# Side-chain swaps in a nanobody designed against a deazaflavin-dependent oxidoreductase

The target is a nitroreductase family deazaflavin-dependent oxidoreductase from a Chloroflexota bacterium.

Target sequence: MALAGDLEAVLREARELDLTTTGRVTGGPHTVELWFAYQDGHVYFLSGVSSQGRPTDWYRNLRARPSASLRVKDRDIAVEATPFDAPEAADAFVMGLFRRKYGARTVNTWYRGSPHFPVRLRVVG

Starting nanobody, numbered sequentially along the chain: QVQLVESGGGLVQVGGSLRLSCVVSGSVPIIYSMGWYRQAPGKRREMVADISSPPAIEYAGSVKGRFTISRDNAKKTSYLQMNNVKPEDTGVYYCRLNSRGGYWGQGTQVTVSS

A model of the two together, with the target as the first chain:
């Protein structure tokens, strides 16, 4: 079943969203503003590393607890982190989505040579 | 050799604003992320704000909505805009760079007076 048309339009048009994960230590909400891409009922992120050289807190939270929520233009959306069908192709796939959305020059400038980790979330409601 | 130099610290009134800068000098191959940390007397150094590459910005709960981190990759500089400061924001502020290794600056003192 496809998402409601107005929700898909919002996800395709928005430049950024807020992701709220559950803190793996605190148990409380942790909200971060992220670039994202949307395709076919899924939201995609590229996680970088923190200034400490470790995966970001939101990435580590999702690995500990895959249920999360998004806020996009005053819409709240439930999501669940899920593995990619083809993990070896995931980075190139998400990078391609980001390059089309944000521009190849911008994306190459930010990501070239930097560690990054693709993330897929299924929209559940 | 890589050096981080913080500037912009000083005395600020409660409710006021202050902008900190952290300039990276020397030859670094790639900047992955930059962050701001603070240490109050008798406390551990704590993360205040972090900006990664790919861009994701994370804040400590106590500063969210009041502080803004940004960076200028061309100038190899990170900024921390501190608005509506409170007495608990007093401390030494350090920037940190992750670039195939971790680097710290010397710190800049911020003192919030009532």
């Amino acid at each position: 079943m496809a998402l409601a048309g107005d929700l898909e339009a919002v996800l395709r048009e928005a430049r950024e969203l807020d992701l709220t994960t559950t803190g793996r230590v605190t148990g409380g909400p942790h909200t971060v503003e992220l670039w994202f891409a949307y395709q076919d009922g899924h939201v995609y992120f590229l996680s970088g590393v923190s200034s400490q050289g470790r995966p970001t807190d939101w990435y580590r939270n999702l690995r500990a607890r895959p249920s999360a929520s998004l806020r996009v233009k005053d819409r709240d959306i439930a999501v669940e982190a899920t593995p990619f069908d083809a993990p070896e192709a995931a980075d190139a796939f998400v990078m391609g989505l980001f390059r089309r959305k944000y521009g190849a020059r911008t994306v190459n400038t930010w990501y070239r040579g930097s560690p990054h980790f693709p993330v897929r979330l299924r929209v559940v409601g | 050799q890589v050096q981080l130099v913080e500037s912009g610290g000083g005395l600020v009134q409660v409710g006021g604003s202050l902008r900190l800068s952290c300039v990276v000098s020397g030859s670094v191959p790639i900047i992955y992320s930059m962050g701001w940390y603070r240490q109050a007397p008798g406390k551990r150094r704590e993360m205040v704000a972090d900006i990664s590459s790919p861009p994701a910005i994370e804040y400590a709960g106590s500063v969210k909505g009041r502080f803004t981190i940004s960076r200028d990759n061309a100038k190899k500089t990170s900024y921390l805009q501190m608005n509506n400061v409170k007495p608990e924001d007093t401390g030494v502020y350090y920037c940190r760079l992750n670039s195939r290794g971790g680097y710290w600056g010397q710190g800049t003192q911020v003192t919030v007076s009532s």

All structures and binding changes described here are computational predictions, not experimental observations.

## 1. Tyr32Gln + Ser33Glu + Leu97Gly

In the binder's CDR1, Tyr32 lies against target Val49 and Gly113 to Pro115, while Ser33 hydrogen-bonds to the target backbone from Val49 to Ser51. Leu97 in CDR3 grazes target Ser51. By the model, the variant is much less likely to bind, and it has no reliable placement. Losing an aromatic surface and crowding a small hydrogen-bonding site could both contribute.

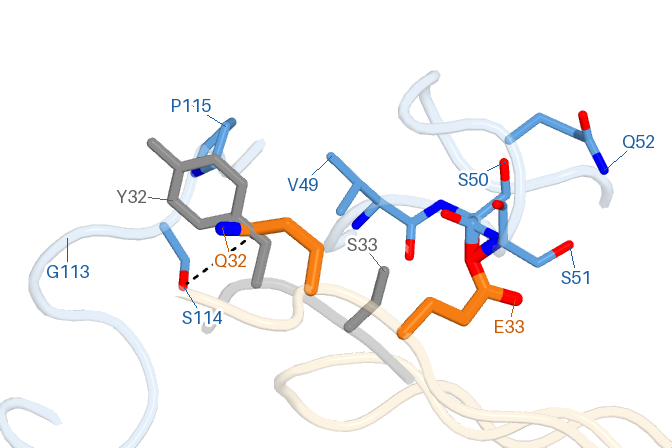
Tyr32Gln and Ser33Glu near target Val49 to Gln52 and Gly113 to Pro115, with old side chains gray, new ones orange and target residues blue. Throughout, dashed lines are the polar contacts of just the one model drawn; only those that persist from model to model count as bonds in the text.

## 2. Ser52Arg + Pro54Ser + Asn98Asp

In CDR2, Ser52 brushes target Val49 and Thr56, and Pro54 rests on target Tyr111. Asn98 in CDR3 meets target Ser51. The predicted chance of binding falls sharply, with no dependable complex. Arginine may be too large for its site, serine may loosen the loop, and aspartate adds an unpaired charge.

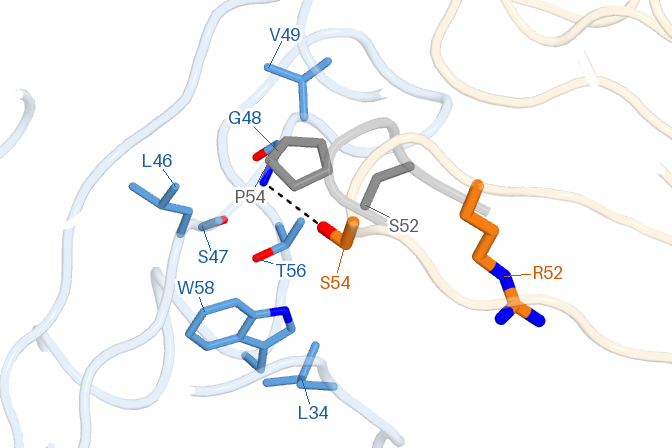
Pro54Ser and Ser52Arg with target Leu34, Leu46 to Val49, Thr56 and Trp58.

## 3. Gly35Asp

Gly35, at the end of CDR1, only just reaches target Ser51. This single swap makes binding far less likely in the model, which cannot settle on a pose. Glycine probably leaves room for the target's loop that a charged side chain would take away.

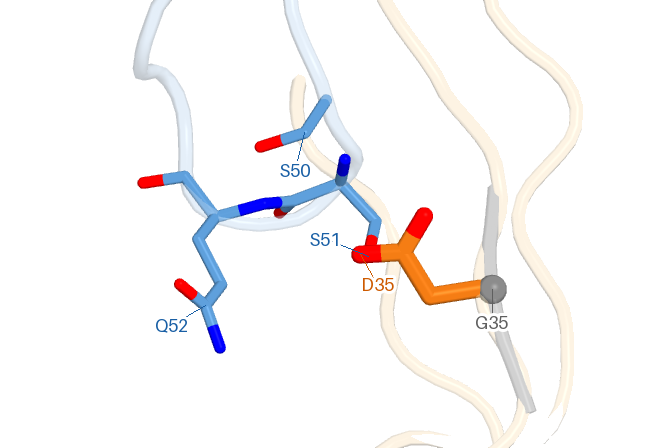
Gly35Asp overlaid on the earlier pose, beside target Ser50, Ser51 and Gln52.

## 4. Pro54Ile

Binder Pro54 sits against target Tyr111. With isoleucine there, the design is predicted to be much less likely to bind, and its position is uncertain. Both residues are nonpolar, so proline's compact ring or its restraint of the backbone probably matters more than hydrophobicity.

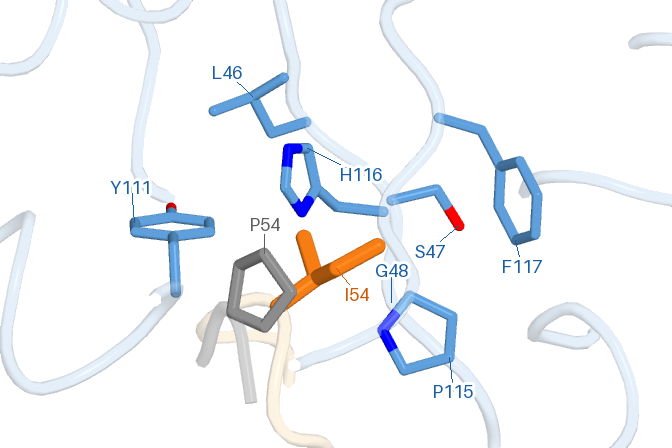
Pro54Ile overlaid on the earlier pose, near target Leu46 to Gly48, Tyr111 and Pro115 to Phe117.

## 5. Ile30Leu + Ser53Glu + Arg96Ile

Binder Ile30 has no persistent contact, and Ser53 touches target Trp110. Arg96 in CDR3 hydrogen-bonds to the backbone of target Ser51 and leans on Ser51 and Gln52. The model rates binding far less likely and finds no credible pose. Isoleucine cannot donate that side-chain bond, and glutamate may suit the tryptophan surface poorly.

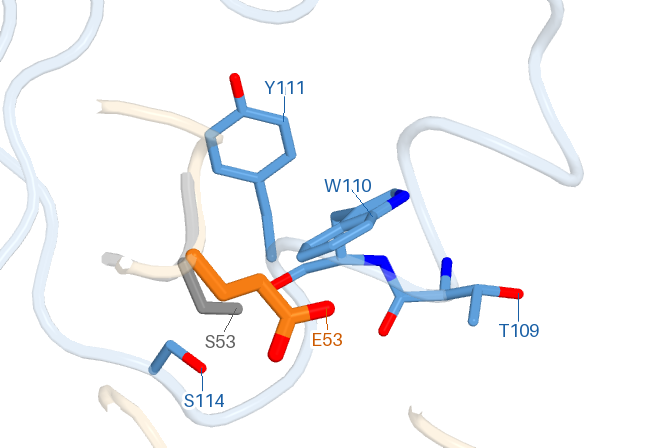
Ser53Glu overlaid on the earlier pose, near target Thr109 to Tyr111 and Ser114.

## 6. Ser53Tyr + Glu58His + Asn98Gln

Binder Ser53 contacts target Trp110, and Asn98 contacts target Ser51. Glu58 in CDR2 hydrogen-bonds to the backbone of target Trp58 and touches Val32 and the like-charged Asp57. Binding becomes much less likely, by the model, and no trustworthy arrangement emerges. Histidine would relieve the charge repulsion but may lose the backbone bond, though any of the swaps could be responsible.

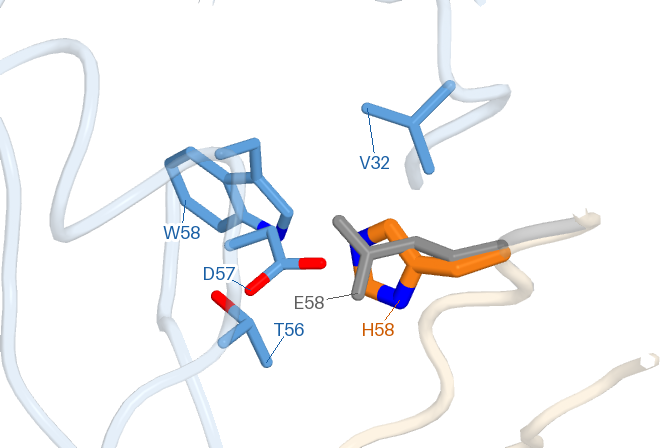
Glu58His overlaid on the earlier pose, with target Val32 and Thr56 to Trp58.

## 7. Ser33Tyr + Pro54Leu + Leu97Met

Binder Ser33 bonds to the backbone of target Val49 to Ser51, Pro54 meets target Tyr111, and Leu97 skims target Ser51. The model gives this variant a far lower chance of binding and no firm position. Tyrosine may not fit the serine's site, and replacing Pro54 was already costly alone in step 4.

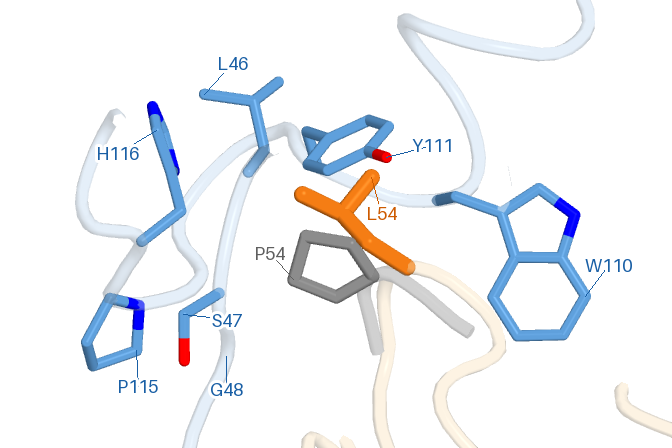
Pro54Leu overlaid on the earlier pose, near target Leu46 to Gly48, Trp110, Tyr111 and Pro115.

## 8. Ser53Thr

The binder's Ser53 lies against target Trp110. The threonine variant is more likely to bind, by the model, and becomes the best design so far. Thr53 makes only marginal contact, with target Gly48, so the contacts do not explain the gain. Its branched side chain may help shape CDR2.

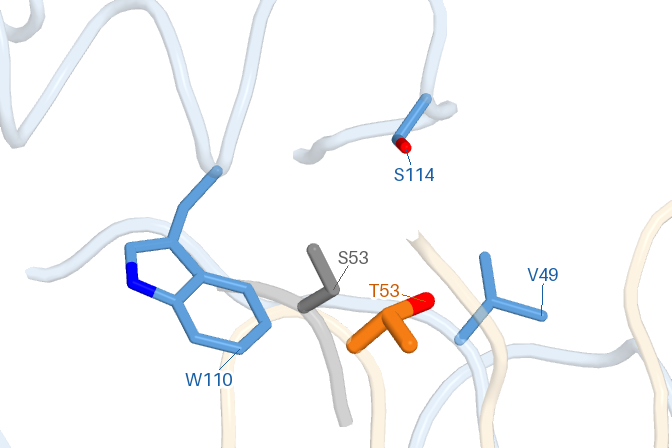
Ser53Thr beside target Val49, Trp110 and Ser114.

## 9. Pro29Glu + Met34Ile + Arg96Lys

In CDR1, Pro29 makes no lasting contact and Met34 grazes target Ser51. Binder Arg96 bonds to that serine's backbone and touches target Gln52. Predicted binding is far less likely than for the Thr53 design, with no reliable pose. The contacts single out no cause, but losing proline could change the shape of CDR1.

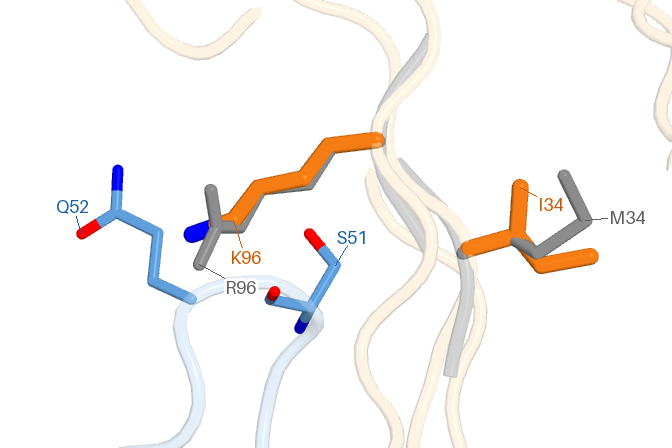
Arg96Lys and Met34Ile overlaid on the earlier pose, beside target Ser51 and Gln52.

## 10. Asp50Thr + Thr53Ser + Arg96Tyr

Asp50 in CDR2 touches target Ser50 and hydrogen-bonds to the side chain and backbone of target Ser51. Binder Arg96 also bonds to that backbone, and Thr53 brushes target Gly48. The model finds this combination much less likely to bind and cannot place it with confidence. It undoes step 8 and, probably more importantly, replaces both charged partners of Ser51.

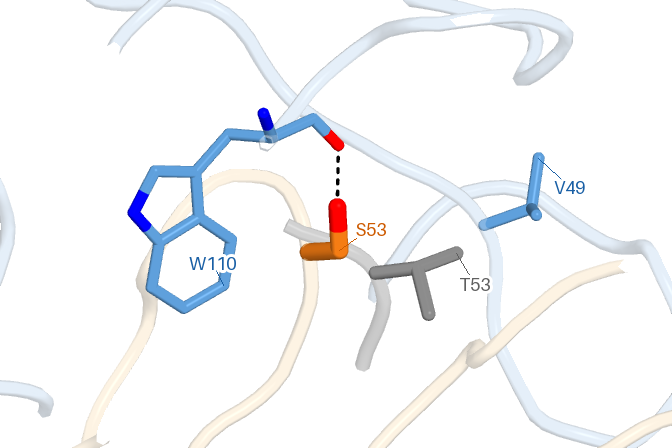
Thr53Ser near target Val49 and Trp110.

## 11. Pro55Ala

Pro55 in CDR2 touched target Trp35 and Trp110 at the start but has no stable contact in the Thr53 design. Alanine makes the design far less likely to bind, according to the model, and leaves its pose unresolved. Contacts do not account for this. The consecutive prolines may hold CDR2 in the shape its other residues need.

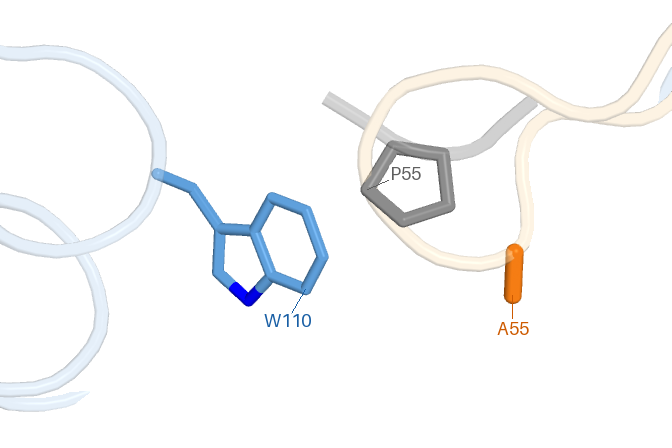
Pro55Ala overlaid on the earlier pose, near target Trp110.

## 12. Ile31Lys + Thr53Phe + Arg96Lys

Ile31 in CDR1 has no regular partner, binder Thr53 skims target Gly48, and Arg96 engages target Ser51 and Gln52. By the model, binding is more likely, and this variant is carried forward.

Lys31 hydrogen-bonds to target Ser114 and the backbone of Arg112. Phe53 rests against target Trp110 and Ser114 and forms a backbone-to-backbone hydrogen bond with Val49. Lys96 keeps the bond to target Ser51 but loses the Gln52 contact. The added polar and aromatic contacts plausibly explain the gain, although no swap is isolated. Tyrosine at 53 fared differently in step 6, perhaps because of its hydroxyl or the accompanying swaps.

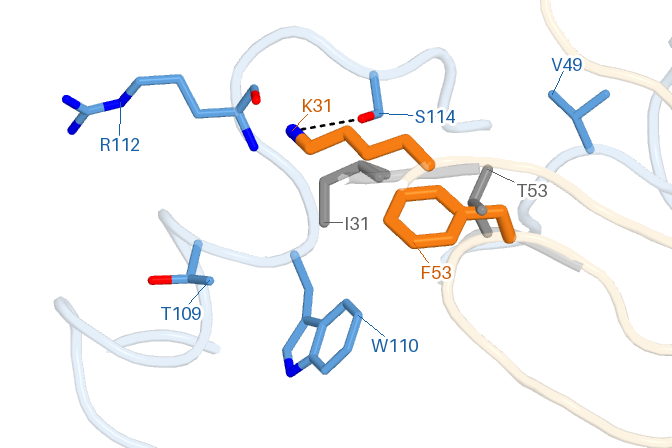
Thr53Phe and Ile31Lys with target Val49, Thr109, Trp110, Arg112 and Ser114.

## 13. Met34Glu + Pro54Leu + Tyr59Arg

Binder Pro54 now contacts target Trp110 as well as Tyr111. Met34 lightly touches target Ser51, and Tyr59 in CDR2 brushes target His30 and Thr31. The computed likelihood of binding drops steeply, with no convincing complex. Losing Pro54 is again a likely cause, and glutamate at 34 may put a charge in the nanobody's core.

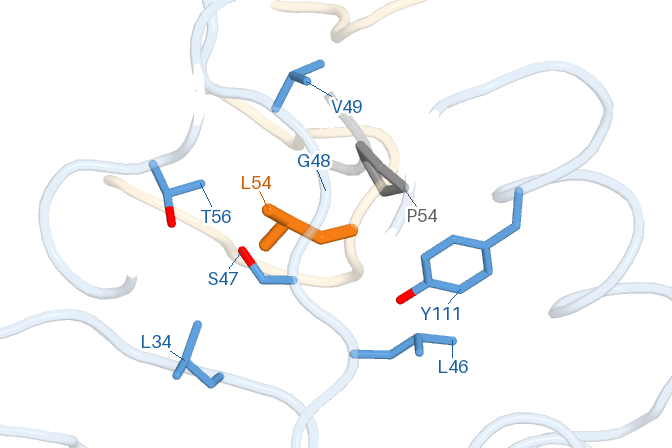
Pro54Leu with target Leu34, Leu46 to Val49, Thr56 and Tyr111.

## 14. Ser52Arg + Tyr59Phe + Lys96Leu

Binder Ser52 lies at the edge of target Val49, Ser50 and Thr56, and Tyr59 grazes target His30 and Thr31. Lys96 bonds to the backbone of target Ser51. This variant is much less likely to bind in the model, and its orientation is undetermined. Leucine removes a hydrogen-bond donor, while arginine may crowd position 52.

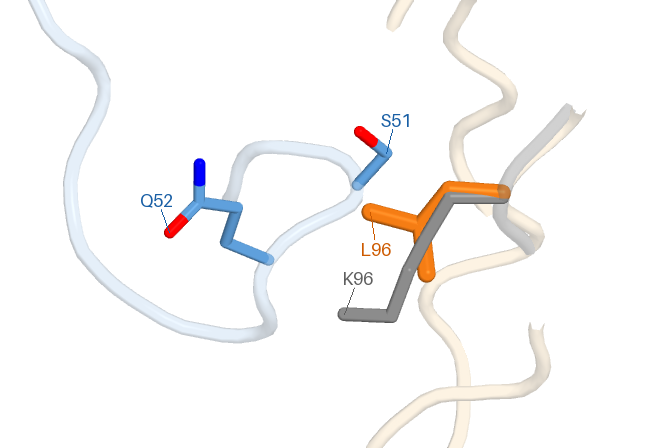
Lys96Leu overlaid on the earlier pose, beside target Ser51 and Gln52.

## 15. Ser33Trp + Asp50Leu + Glu58His

Binder Ser33 and Asp50 hold target Ser50 and Ser51 through hydrogen bonds. Glu58 now bonds to target His30 and the backbone of Asp57 and Trp58. The model judges binding far less likely and yields no dependable pose. Bulky, less polar replacements probably dismantle much of this network.

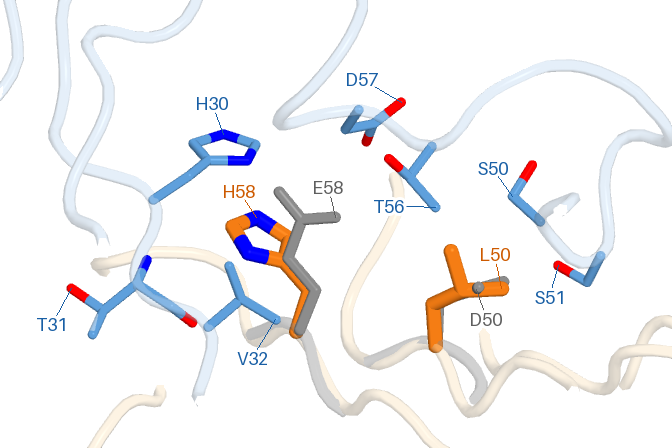
Glu58His and Asp50Leu overlaid on the earlier pose, with target His30 to Val32, Ser50, Ser51, Thr56 and Asp57.

## 16. Ser52Gly + Phe53Ser + Lys96Arg

Binder Ser52 skims target Val49, Ser50 and Thr56. Phe53 bonds to the target's Val49 backbone and covers Trp110 and Ser114, while Lys96 bonds to target Ser51. Binding is predicted to be much less likely, with no secure placement. Ser53 and Arg96 both supported a pose at the start, so glycine may loosen CDR2, adding to the loss of the aromatic contact.

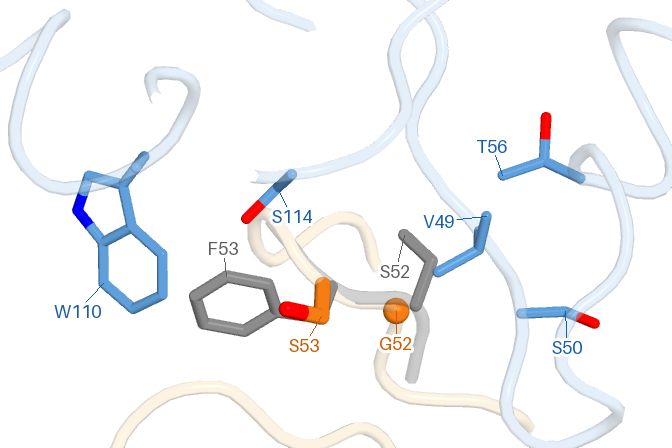
Phe53Ser and Ser52Gly near target Val49, Ser50, Thr56, Trp110 and Ser114.

## 17. Met34Ile + Ile57Phe + Gly102Ser

Binder Met34 grazes target Ser51, Ile57 in CDR2 brushes target Thr31 to Glu33, and Gly102 in CDR3 has no consistent contact. The model considers the variant more likely to bind, making it the best design so far.

Ile34 still only grazes target Ser51, Phe57 just reaches target Val32, and Ser102 finds no steady partner. Binder Glu58 gains contact with target Thr56, while the Lys31 bond to target Ser114 and a Pro55 contact with target Trp110 disappear. These shifts do not clearly explain the gain. With Ile34 and Lys96 both now accepted, Pro29Glu becomes the main suspect in step 9, although the backgrounds differ.

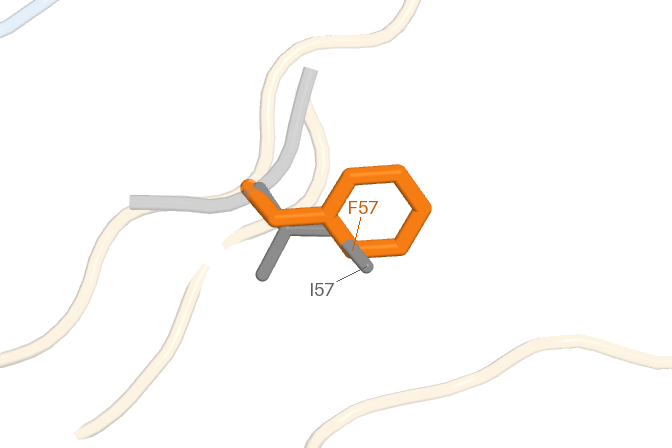
Ile57Phe, with no target residue close enough to be drawn.

## 18. Lys31Leu

The binder's Lys31 hydrogen-bonds to the backbone of target Arg112. Leucine leaves the design far less likely to bind, by the model, and without a well-defined pose. Its side chain cannot make that bond. Earlier designs held a pose with Ile31, so the dependence on lysine may be particular to this later interface.

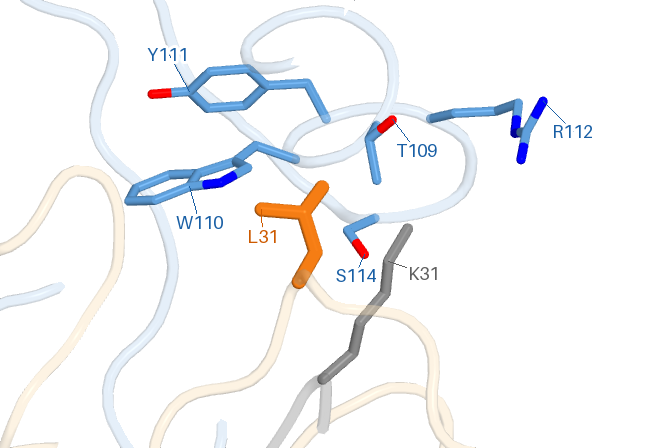
Lys31Leu overlaid on the earlier pose, near target Thr109 to Arg112 and Ser114.

## 19. Ser52Asp

Binder Ser52 makes light contact with target Val49, Ser50 and Thr56. The aspartate variant is predicted to be much less likely to bind. Asp52 hydrogen-bonds to target Ser51, but the nanobody sits in a different pose. The original site probably accommodates a larger, charged group poorly, and the new bond does not compensate.

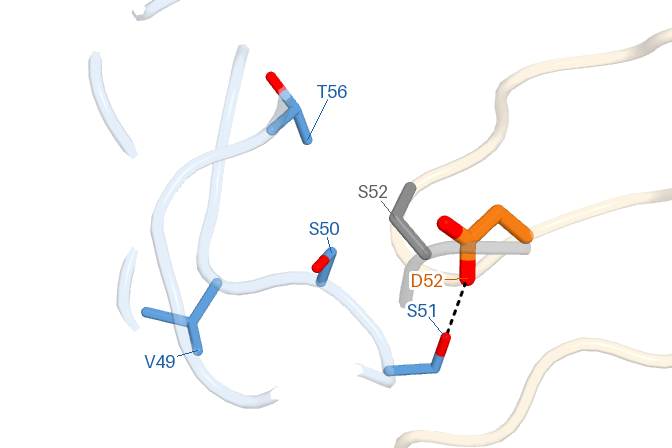
Ser52Asp with target Val49 to Ser51 and Thr56.

## The best design and what the predictions favor

The best design overall comes from step 17 and differs from the start by Ile31Lys + Met34Ile + Ser53Phe + Ile57Phe + Arg96Lys + Gly102Ser. By the model, it is far more likely to bind than the starting nanobody, and its interface is predicted with confidence.

Final sequence: QVQLVESGGGLVQVGGSLRLSCVVSGSVPIKYSIGWYRQAPGKRREMVADISFPPAFEYAGSVKGRFTISRDNAKKTSYLQMNNVKPEDTGVYYCKLNSRGSYWGQGTQVTVSS

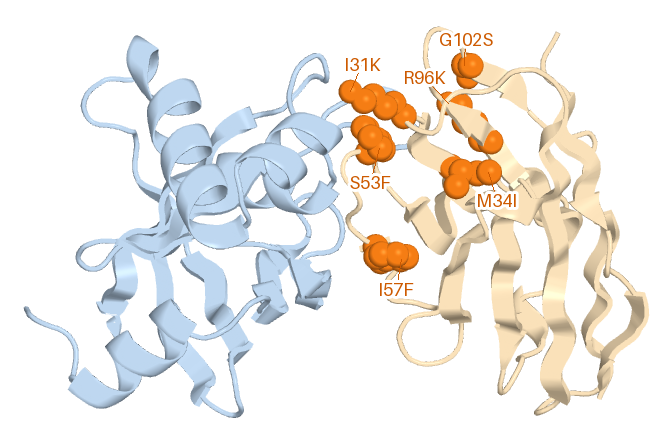
The whole final complex, with the target pale blue, the binder pale orange and side chains that differ from the start as orange spheres.

The predictions favor a polar grip on the target's Val49 to Gln52 loop, centered on Ser51. The binder supplies it through a small hydroxyl at 33, aspartate at 50, framework Tyr37 and a long donor, lysine or arginine, at 96. Asn98 rests alongside, and Gly35 and Ser52 appear to leave the necessary room.

Beside this loop, target Trp110 and Tyr111 are best met by Phe53 and Pro54, with Pro55 probably supporting the shape of CDR2. At the edges, the predictions favor Lys31 reaching the target's Arg112 backbone and Glu58 bonding to target His30 and the Asp57 and Trp58 backbone, despite the nearby negative charge.

Single swaps give the clearest predicted warnings: avoid aspartate at binder positions 35 and 52, leucine in place of Lys31, and loss of either CDR2 proline. Combined swaps also argue, less directly, against bulk at 33, removal of the carboxylates at 50 and 58, and hydrophobic residues at 96.